Interviewer: The target is a DUF5666 domain-containing protein from Bacillaceae: MGDKNDAVRVSFEGRIEELLDNRAIVQVEKGNFSGRVLVDLSVNETETFQVGDKIKVEYDGQVRESDPAQINTLSVKGME

The starting antibody Fv, numbered sequentially along each chain, is: VH: EVQLVESGGGLVKPGGSLKLSCTASGFTFSSYHMSWVRQTPEKRLEWVAFINKGGGNTYYPDTVKGRFTISRDNAENTLYLQMSSLKSEDTAIYYCARLDDFSFGYWGLGTTLTVSS VL: DIQMTQSPSSLSASLGGRVTITCKASQDVFLLVAWYQHKPGKGPRLLIHYASRLAPGIPSRFSGSGSGRDYSFSISNLEPEDVATYYCLQSKYPYSFGAGTKLELK

Co-folded model of the target and the binder:
Amino acid sequence: MGDKNDAVRVSFEGRIEELLDNRAIVQVEKGNFSGRVLVDLSVNETETFQVGDKIKVEYDGQVRESDPAQINTLSVKGME
Amino acid sequence: EVQLVESGGGLVKPGGSLKLSCTASGFTFSSYHMSWVRQTPEKRLEWVAFINKGGGNTYYPDTVKGRFTISRDNAENTLYLQMSSLKSEDTAIYYCARLDDFSFGYWGLGTTLTVSS
Amino acid sequence: DIQMTQSPSSLSASLGGRVTITCKASQDVFLLVAWYQHKPGKGPRLLIHYASRLAPGIPSRFSGSGSGRDYSFSISNLEPEDVATYYCLQSKYPYSFGAGTKLELK
Repeated sequence: MGDKNDAVRVSFEGRIEELLDNRAIVQVEKGNFSGRVLVDLSVNETETFQVGDKIKVEYDGQVRESDPAQINTLSVKGME
Repeated sequence: EVQLVESGGGLVKPGGSLKLSCTASGFTFSSYHMSWVRQTPEKRLEWVAFINKGGGNTYYPDTVKGRFTISRDNAENTLYLQMSSLKSEDTAIYYCARLDDFSFGYWGLGTTLTVSS
Repeated sequence: DIQMTQSPSSLSASLGGRVTITCKASQDVFLLVAWYQHKPGKGPRLLIHYASRLAPGIPSRFSGSGSGRDYSFSISNLEPEDVATYYCLQSKYPYSFGAGTKLELK
């Protein structure tokens, strides 16, 4: 409805397989879905990412099925 | 090599029904999302149906929603399109297409549906 | 609904030449644009995906570029086999094709 102030936030962990300008194809390794997903890295204005990096991604819970899947990326951060 | 072979096209009167098939080979069929895309007599390309790799989710444009049903049999490597309440606007060449990297990467040769009185 | 406005509708060009085809999306499609070659009696052939990436086996004389709403596709060193109709596709939401460009050789 039009009154909601809090967005749904869901997270997953994945590994960057490919960089596409300011986005990445990420293989999901831990979370509530599997496969490859397109992640908008530009939402993180401070970190630099490389192929092979493990990242934690937040999104709004909506997944458009394709391969890679499409999401609305809310946040990204690097992981160890 | 990837091959997609459509069949089942023909001539149907308005209001009729027809089921198309697409047999896939040369790849692991159950690993890919699939679609039907048609080319109208005016040479326009239109997406008409999508099914995810497992068969559990399907999507359609409003122009065919409620009249067309996409399905798949992963054991038989076959994609289907059940069409009903056919209209003259559905006259087209129907292509089976494999989803690759956001796009339709491999297509069959098509099968022709003509809806005419 | 995202419209893809493709220009021009037809082209005539000489062997060895270069042509450029454009597609303008009605809203940002975030590089989710593909380009196809289509010849009668065959299925469409993917040439370019993600706006600028060559599909496997496609010669580098085909190229794509663009961002936002504005996308271009070019063929250099035109060959007789390039006679075909070319289509853009957006796959941001859900799928829509441009109207096509028929390429002929002089």

Designer: Every structure and effect on binding here is a computed estimate, presumably reasonable but not measured.

Interviewer: What does light-chain K92N do, given that the lysine's backbone hydrogen-bonds to target R64?

Designer: It is predicted to be deleterious, so the starting design remains the parent sequence. The asparagine keeps that bond and adds a backbone bond to target Q70, but light-chain S91 loses its own to Q70. The bond merely changes hands, which leaves the decline unexplained.

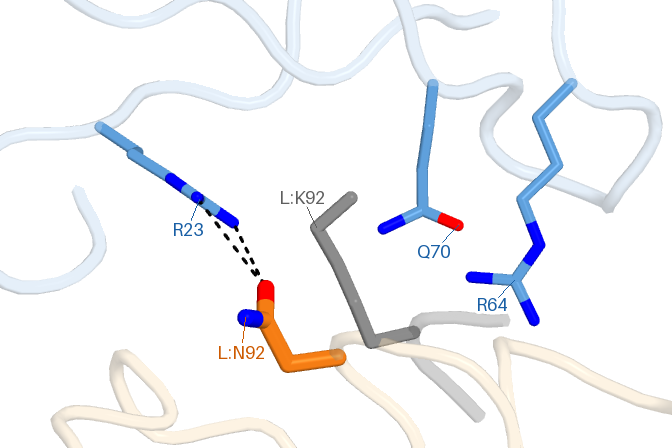
Light-chain K92N near target R23, R64 and Q70, with the old side chain gray, the new one orange and target residues blue. Each close-up shows one of several predicted models, with close polar atoms joined by dashes; the text goes by what most predictions agree on, which may be fewer bonds.

Interviewer: Heavy-chain L99 has no stable contact, while heavy-chain F102 rests against target L38, P68 and Q70. What about L99E with F102S?

Designer: The pair is expected to enhance affinity and becomes the parent sequence. E99 meets target S66 and hydrogen-bonds to the backbone of target D67, while S102 bonds to D67 backbone to backbone. Light-chain L31, L32 and Y50 gain contacts with target L20, L38 and I25, respectively, although light-chain K92 and P94 lose their bonds to target R64. Polar residues probably suit this loop's exposed backbone, and removing the ring may let the light chain settle closer.

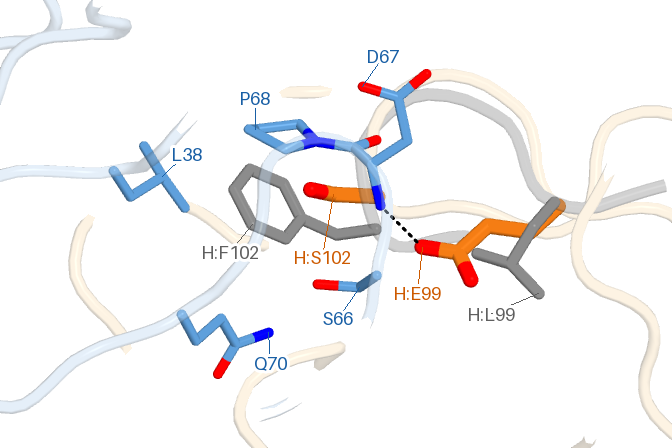
Heavy-chain L99E and F102S with target L38, S66, D67, P68 and Q70.

Interviewer: Heavy-chain E99D alters that contact with target S66 and D67. It comes with heavy-chain D101T, where the aspartate has a salt bridge to target R36 and a backbone bond to D67. How do they fare?

Designer: They are predicted to be strongly deleterious and are dropped. The antibody can no longer be placed reliably on the target. A shorter acid at 99 may not reach the loop, and threonine has no charge to offer R36, but the two effects cannot be separated.

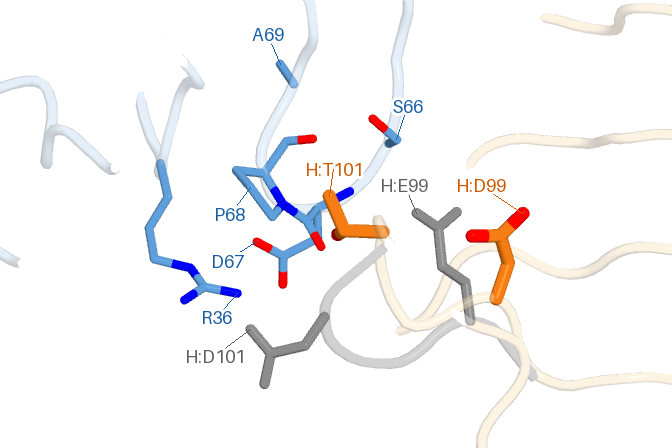
Heavy-chain E99D and D101T, laid onto the parent's pose, near target R36, S66 and D67.

Interviewer: Suppose heavy-chain D101R replaces that partner of target R36, and heavy-chain Y59I replaces a tyrosine lying against target R64?

Designer: That is expected to reduce affinity, so the parent sequence stands. R101 keeps the backbone bond and forms a salt bridge with target E18, but sits close to the positive R36. I59 makes no lasting contact. Repulsion and the missing ring plausibly outweigh the new bridge.

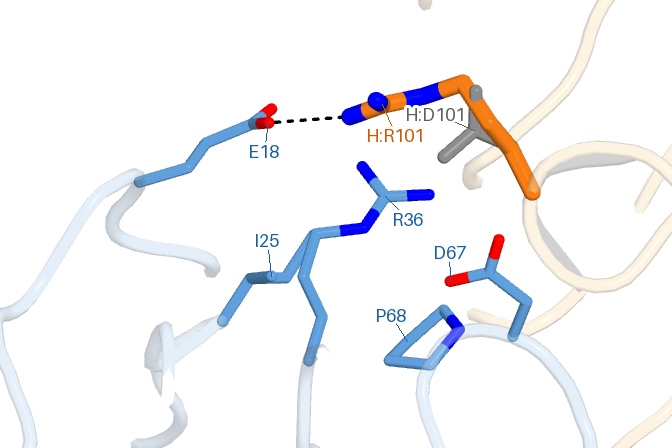
Heavy-chain D101R among target E18, R36 and D67.

Interviewer: And heavy-chain D101F, at the same salt bridge, with light-chain Y50F, where the tyrosine covers target L20 and I25?

Designer: A large reduction in affinity is expected, and neither mutation is kept. Light-chain F50 retains both contacts and adds target P68, while heavy-chain F101 holds only the backbone bond to target D67. Losing the charge pair with target R36 is the likeliest cause, though the missing tyrosine hydroxyl could contribute.

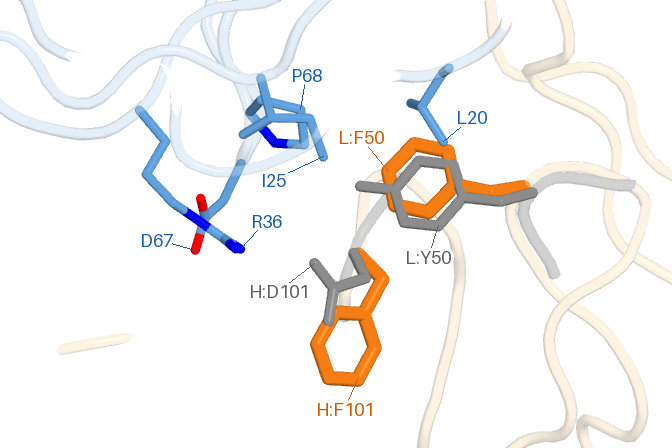
Heavy-chain D101F and light-chain Y50F with target L20, I25, R36, D67 and P68.

Interviewer: Heavy-chain H33 touches target S66, and heavy-chain S102 bonds to the backbone of target D67. What happens with H33N and S102F?

Designer: The variant is predicted to be neutral, leaving the parent sequence unchanged. N33 bonds to the backbone of target E65, the restored ring meets target L38 and P68, and heavy-chain K53 pairs with D67. However, light-chain L31 and Y50 let go of target L20 and I25, respectively. Gains and losses seem to cancel.

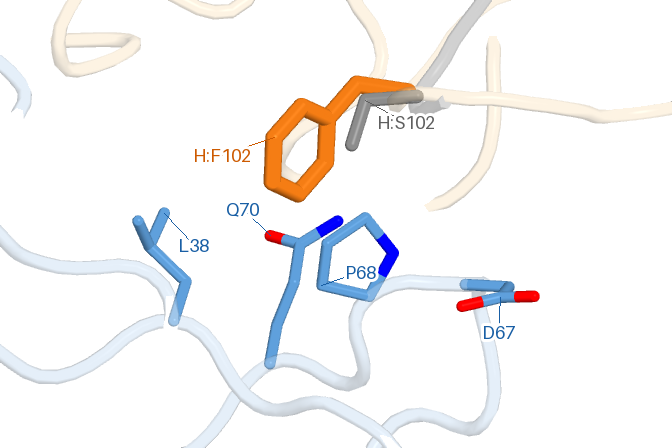
Heavy-chain S102F beside target L38, D67, P68 and Q70.

Interviewer: Light-chain L32 leans on target L38. What does L32V do alone?

Designer: Affinity is expected to stay about the same, and leucine is retained. Valine only grazes target L38 and Q70, but hydrogen bonds appear elsewhere, including one from heavy-chain Y59 to target E65. These may compensate for the looser fit.

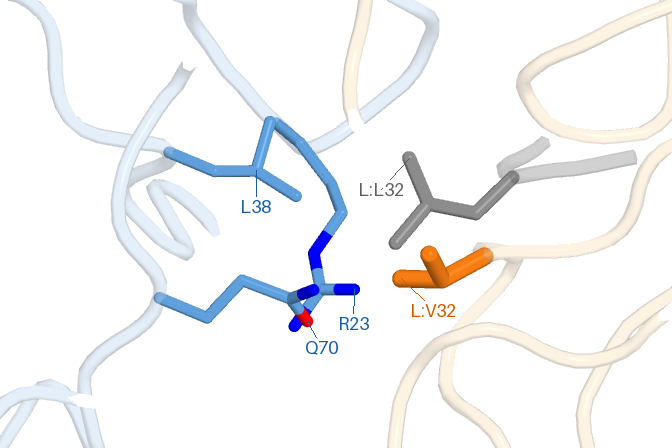
Light-chain L32V near target R23, L38 and Q70.

Interviewer: What about heavy-chain H33N with heavy-chain E99T? Both old residues touch target S66, and the glutamate also bonds to target D67.

Designer: This pair is predicted to be highly deleterious and is set aside. No dependable binding arrangement emerges. Since H33N was tolerated alongside S102F, suspicion falls on threonine being too short to reach the D67 backbone, though this variant does not isolate it.

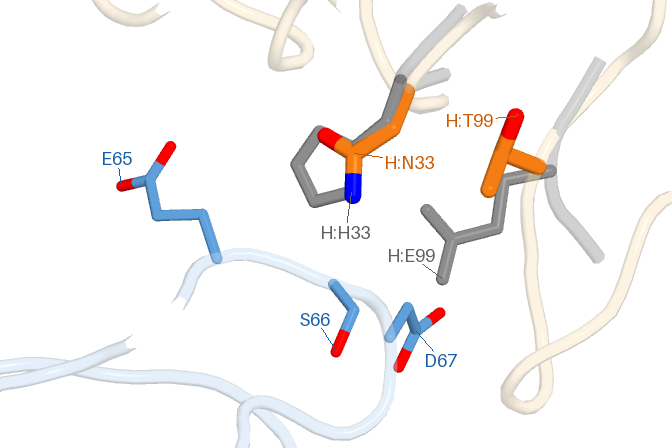
Heavy-chain H33N and E99T beside target E65, S66 and D67.

Interviewer: And heavy-chain Y59R with heavy-chain E99D, changing the ring against target R64 and the glutamate at target S66 and D67?

Designer: They are expected to reduce affinity and are not carried forward. Neither new residue holds a stable contact, the antibody shifts on the target, and heavy-chain F50 leaves target E65. Aspartate preserves the charge at 99, so its lost contacts suggest that length matters there.

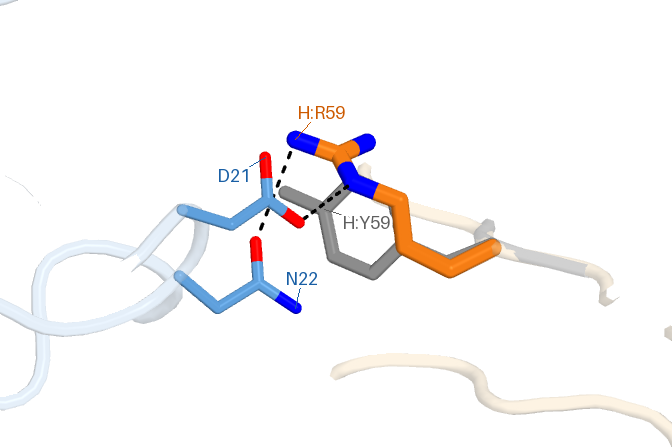
Heavy-chain Y59R near target D21 and N22, with the parent laid onto the variant's pose.

Interviewer: Light-chain Y95 only brushes target S66. What if Y95R accompanies heavy-chain D101T, at the salt bridge to target R36?

Designer: The combination is predicted to be deleterious, so the parent sequence stays. R95 still just brushes S66, and T101 keeps its backbone bond to target D67 without the bridge. Heavy-chain E99 also loses its hold on S66 and D67, so the cost may extend beyond the mutated sites.

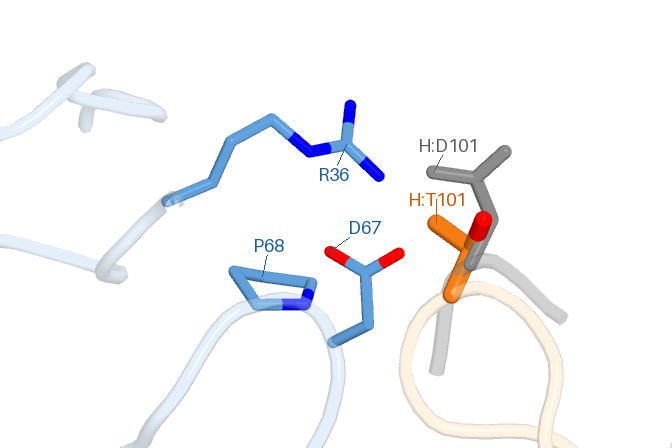
Heavy-chain D101T with target R36, D67 and P68.

Interviewer: Heavy-chain D100 has no consistent partner, and light-chain K92 now hardly reaches target Q70. How do D100E and K92E fare?

Designer: Together they are predicted to be beneficial, and both enter the parent sequence. Light-chain E92 forms a salt bridge with target R23 and a backbone bond to target R64. Heavy-chain H33 and E99 close in on target D67, and H33 bonds to the backbone of target S66. Heavy-chain E100 sits near the like-charged D67, so the charge reversal beside R23 is the more appealing explanation, but the credit belongs to the pair.

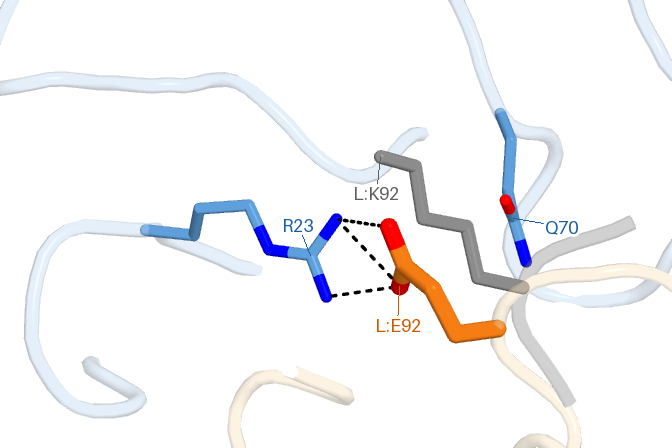
Light-chain K92E beside target R23 and Q70.

Interviewer: Heavy-chain F50 lies against target E65. What does F50Y change?

Designer: It is predicted to be neutral and is not adopted. Tyrosine keeps the contact and adds a hydrogen bond to the E65 backbone. That bond may only repay the cost of taking a hydroxyl out of water.

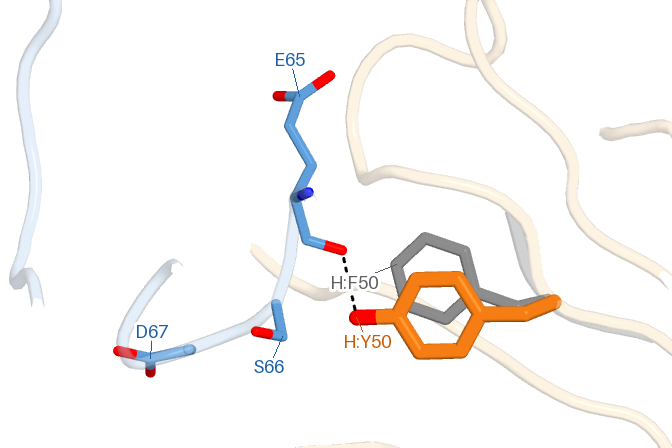
Heavy-chain F50Y near target E65, S66 and D67.

Interviewer: Light-chain L31 contacts target L20 and D21, and light-chain L32 contacts target L38. What about L31N with L32A?

Designer: Affinity is expected to fall sharply, so both leucines stay. There is no trustworthy bound structure to inspect. Presumably a polar asparagine and a tiny alanine together leave too little nonpolar surface to cover the leucines on the target's strands.

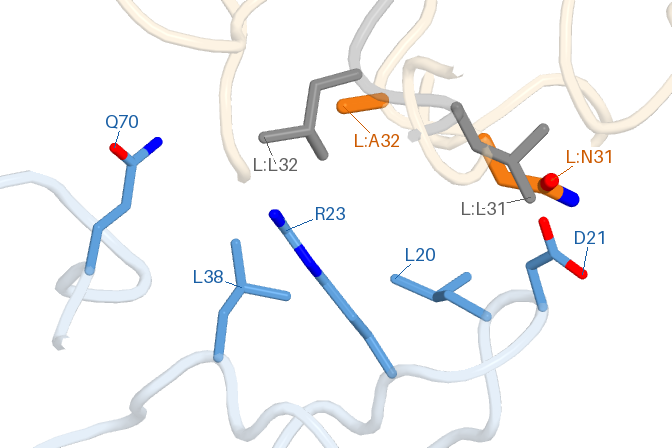
Light-chain L31N and L32A with target L20, D21 and L38.

Interviewer: Heavy-chain F50N changes the ring beside target E65, and light-chain E92Y changes the acid paired with target R23. What is their joint effect?

Designer: It is predicted to be deleterious, and the parent sequence is unchanged. N50 scarcely reaches E65. Y92 lies along R23 and hydrogen-bonds to it, but cannot form a salt bridge, while heavy-chain E99 loses its contact with target S66 and its bond to target D67. Either the lost charge or the looser hold on the loop could be responsible.

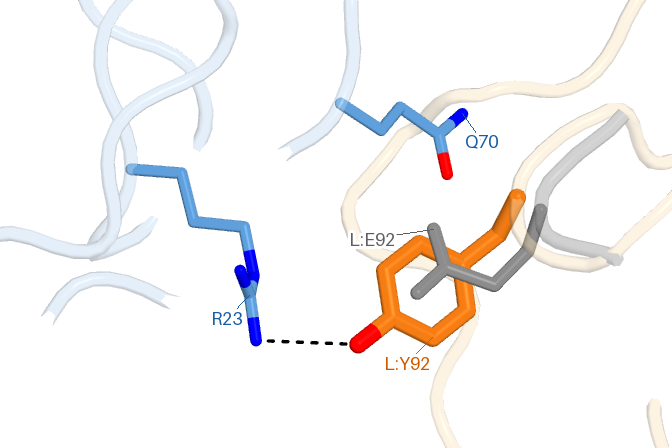
Light-chain E92Y next to target R23 and Q70.

Interviewer: Heavy-chain E100 is near the negative target D67, and light-chain L32 meets target L38. What do E100K and L32Y do?

Designer: They are expected to reduce affinity greatly and are discarded. The antibody's placement becomes uncertain, so contacts offer no explanation. Tyrosine may be too bulky beside L38, or lysine may disturb the heavy-chain loop despite its apparently suitable charge.

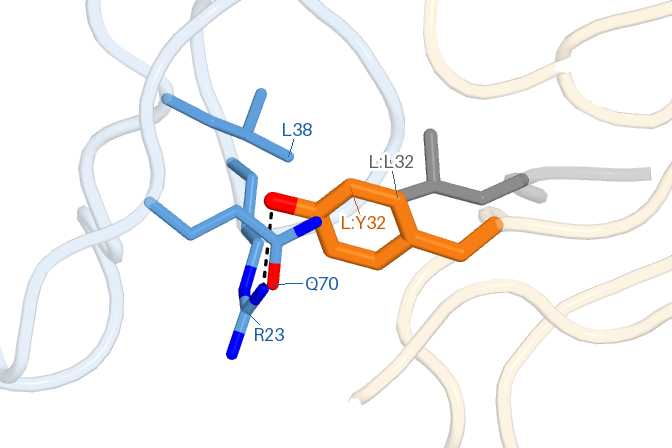
Light-chain L32Y among target R23, L38 and Q70.

Interviewer: And light-chain L32T, again opposite target L38, with light-chain Y95W, where the tyrosine skims target S66?

Designer: This variant is predicted to be deleterious and is not kept. Tryptophan makes fuller contact with S66, but heavy-chain H33 loses its bond to that residue's backbone. T32 gives up L38 and only grazes target R23. Since the similarly sized valine was tolerated, threonine's polarity may matter, as may crowding by tryptophan.

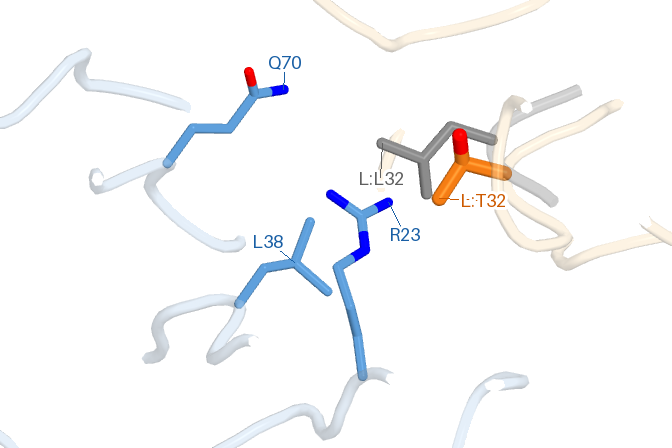
Light-chain L32T near target R23, L38 and Q70.

Interviewer: Light-chain S91 bonds through its backbone to target R64 and Q70. What if S91F joins light-chain L32Q at the contact with target L38?

Designer: Reduced affinity is expected, so the parent sequence holds. Q32 makes only glancing contacts with target R23, L38 and Q70, and F91 keeps the Q70 bond but loses R64. Glutamine probably suits the nonpolar patch poorly, and the large ring may displace its own backbone.

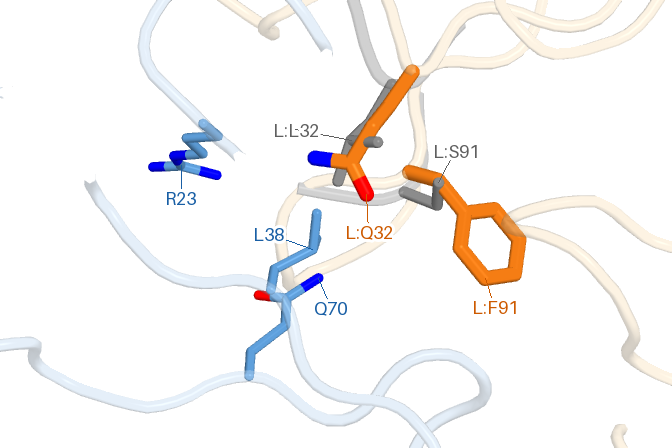
Light-chain L32Q and S91F with target R23, L38 and Q70.

Interviewer: Light-chain P94 has only faint contact with target R64. What does P94V do?

Designer: It is predicted to be beneficial and joins the parent sequence. Valine's contact with R64 is just as faint, but light-chain E92 gains a backbone bond to target Q70. Direct contacts do not explain the gain, though releasing proline's constraint may let the loop adjust.

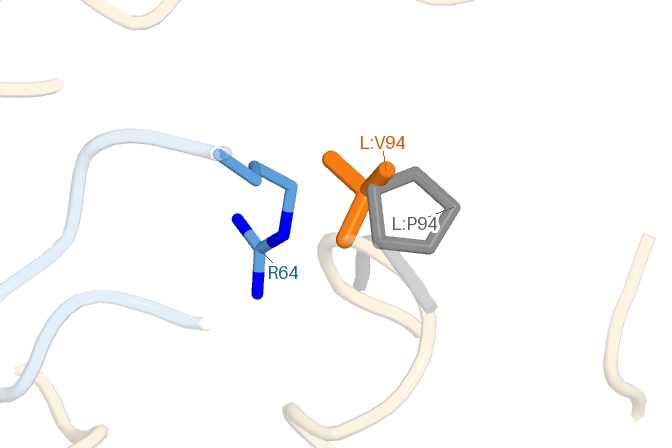
Light-chain P94V beside target R64.

Interviewer: Which design comes out best overall?

Designer: The one carrying heavy-chain L99E, D100E and F102S with light-chain K92E and P94V. It is predicted to bind far better than the start, with a confidently modelled interface: VH: EVQLVESGGGLVKPGGSLKLSCTASGFTFSSYHMSWVRQTPEKRLEWVAFINKGGGNTYYPDTVKGRFTISRDNAENTLYLQMSSLKSEDTAIYYCAREEDSSFGYWGLGTTLTVSS VL: DIQMTQSPSSLSASLGGRVTITCKASQDVFLLVAWYQHKPGKGPRLLIHYASRLAPGIPSRFSGSGSGRDYSFSISNLEPEDVATYYCLQSEYVYSFGAGTKLELK

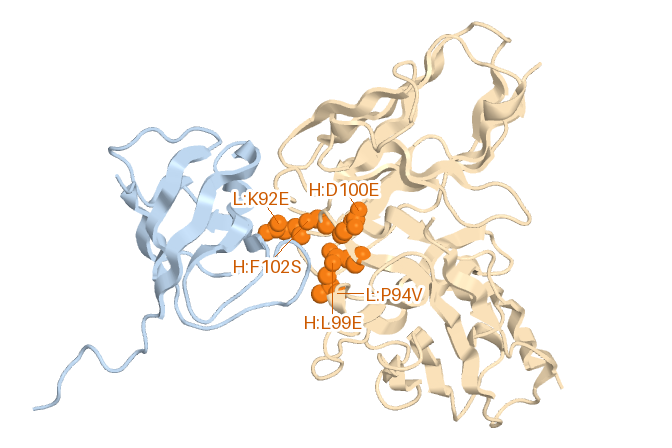
The whole final complex, with the target pale blue, the binder pale orange and side chains that differ from the start as orange spheres.

Interviewer: What does this target want from a binder?

Designer: The predictions favor polar partners for the target loop from R64 to D67. Heavy-chain E99 reaches its backbone, heavy-chain D101 and S102 add backbone bonds, and heavy-chain H33, N52, N57 and Y59 line the loop. They also favor complementary charges: heavy-chain D101 opposite target R36, light-chain E92 opposite target R23, and light-chain R53 opposite target E18. The target's L20, I25 and L38 suit nonpolar cover from light-chain L31, L32 and Y50, with valine tolerated at 32. At light-chain 94, valine is preferred to proline.

The predictions disfavor shortening heavy-chain E99, removing the acid at heavy-chain 101, and putting tiny, polar or bulky residues at light-chain 32, although these lessons all come from paired mutations. An extra hydrogen bond or salt bridge is not necessarily expected to enhance affinity, especially when it costs one of these established contacts.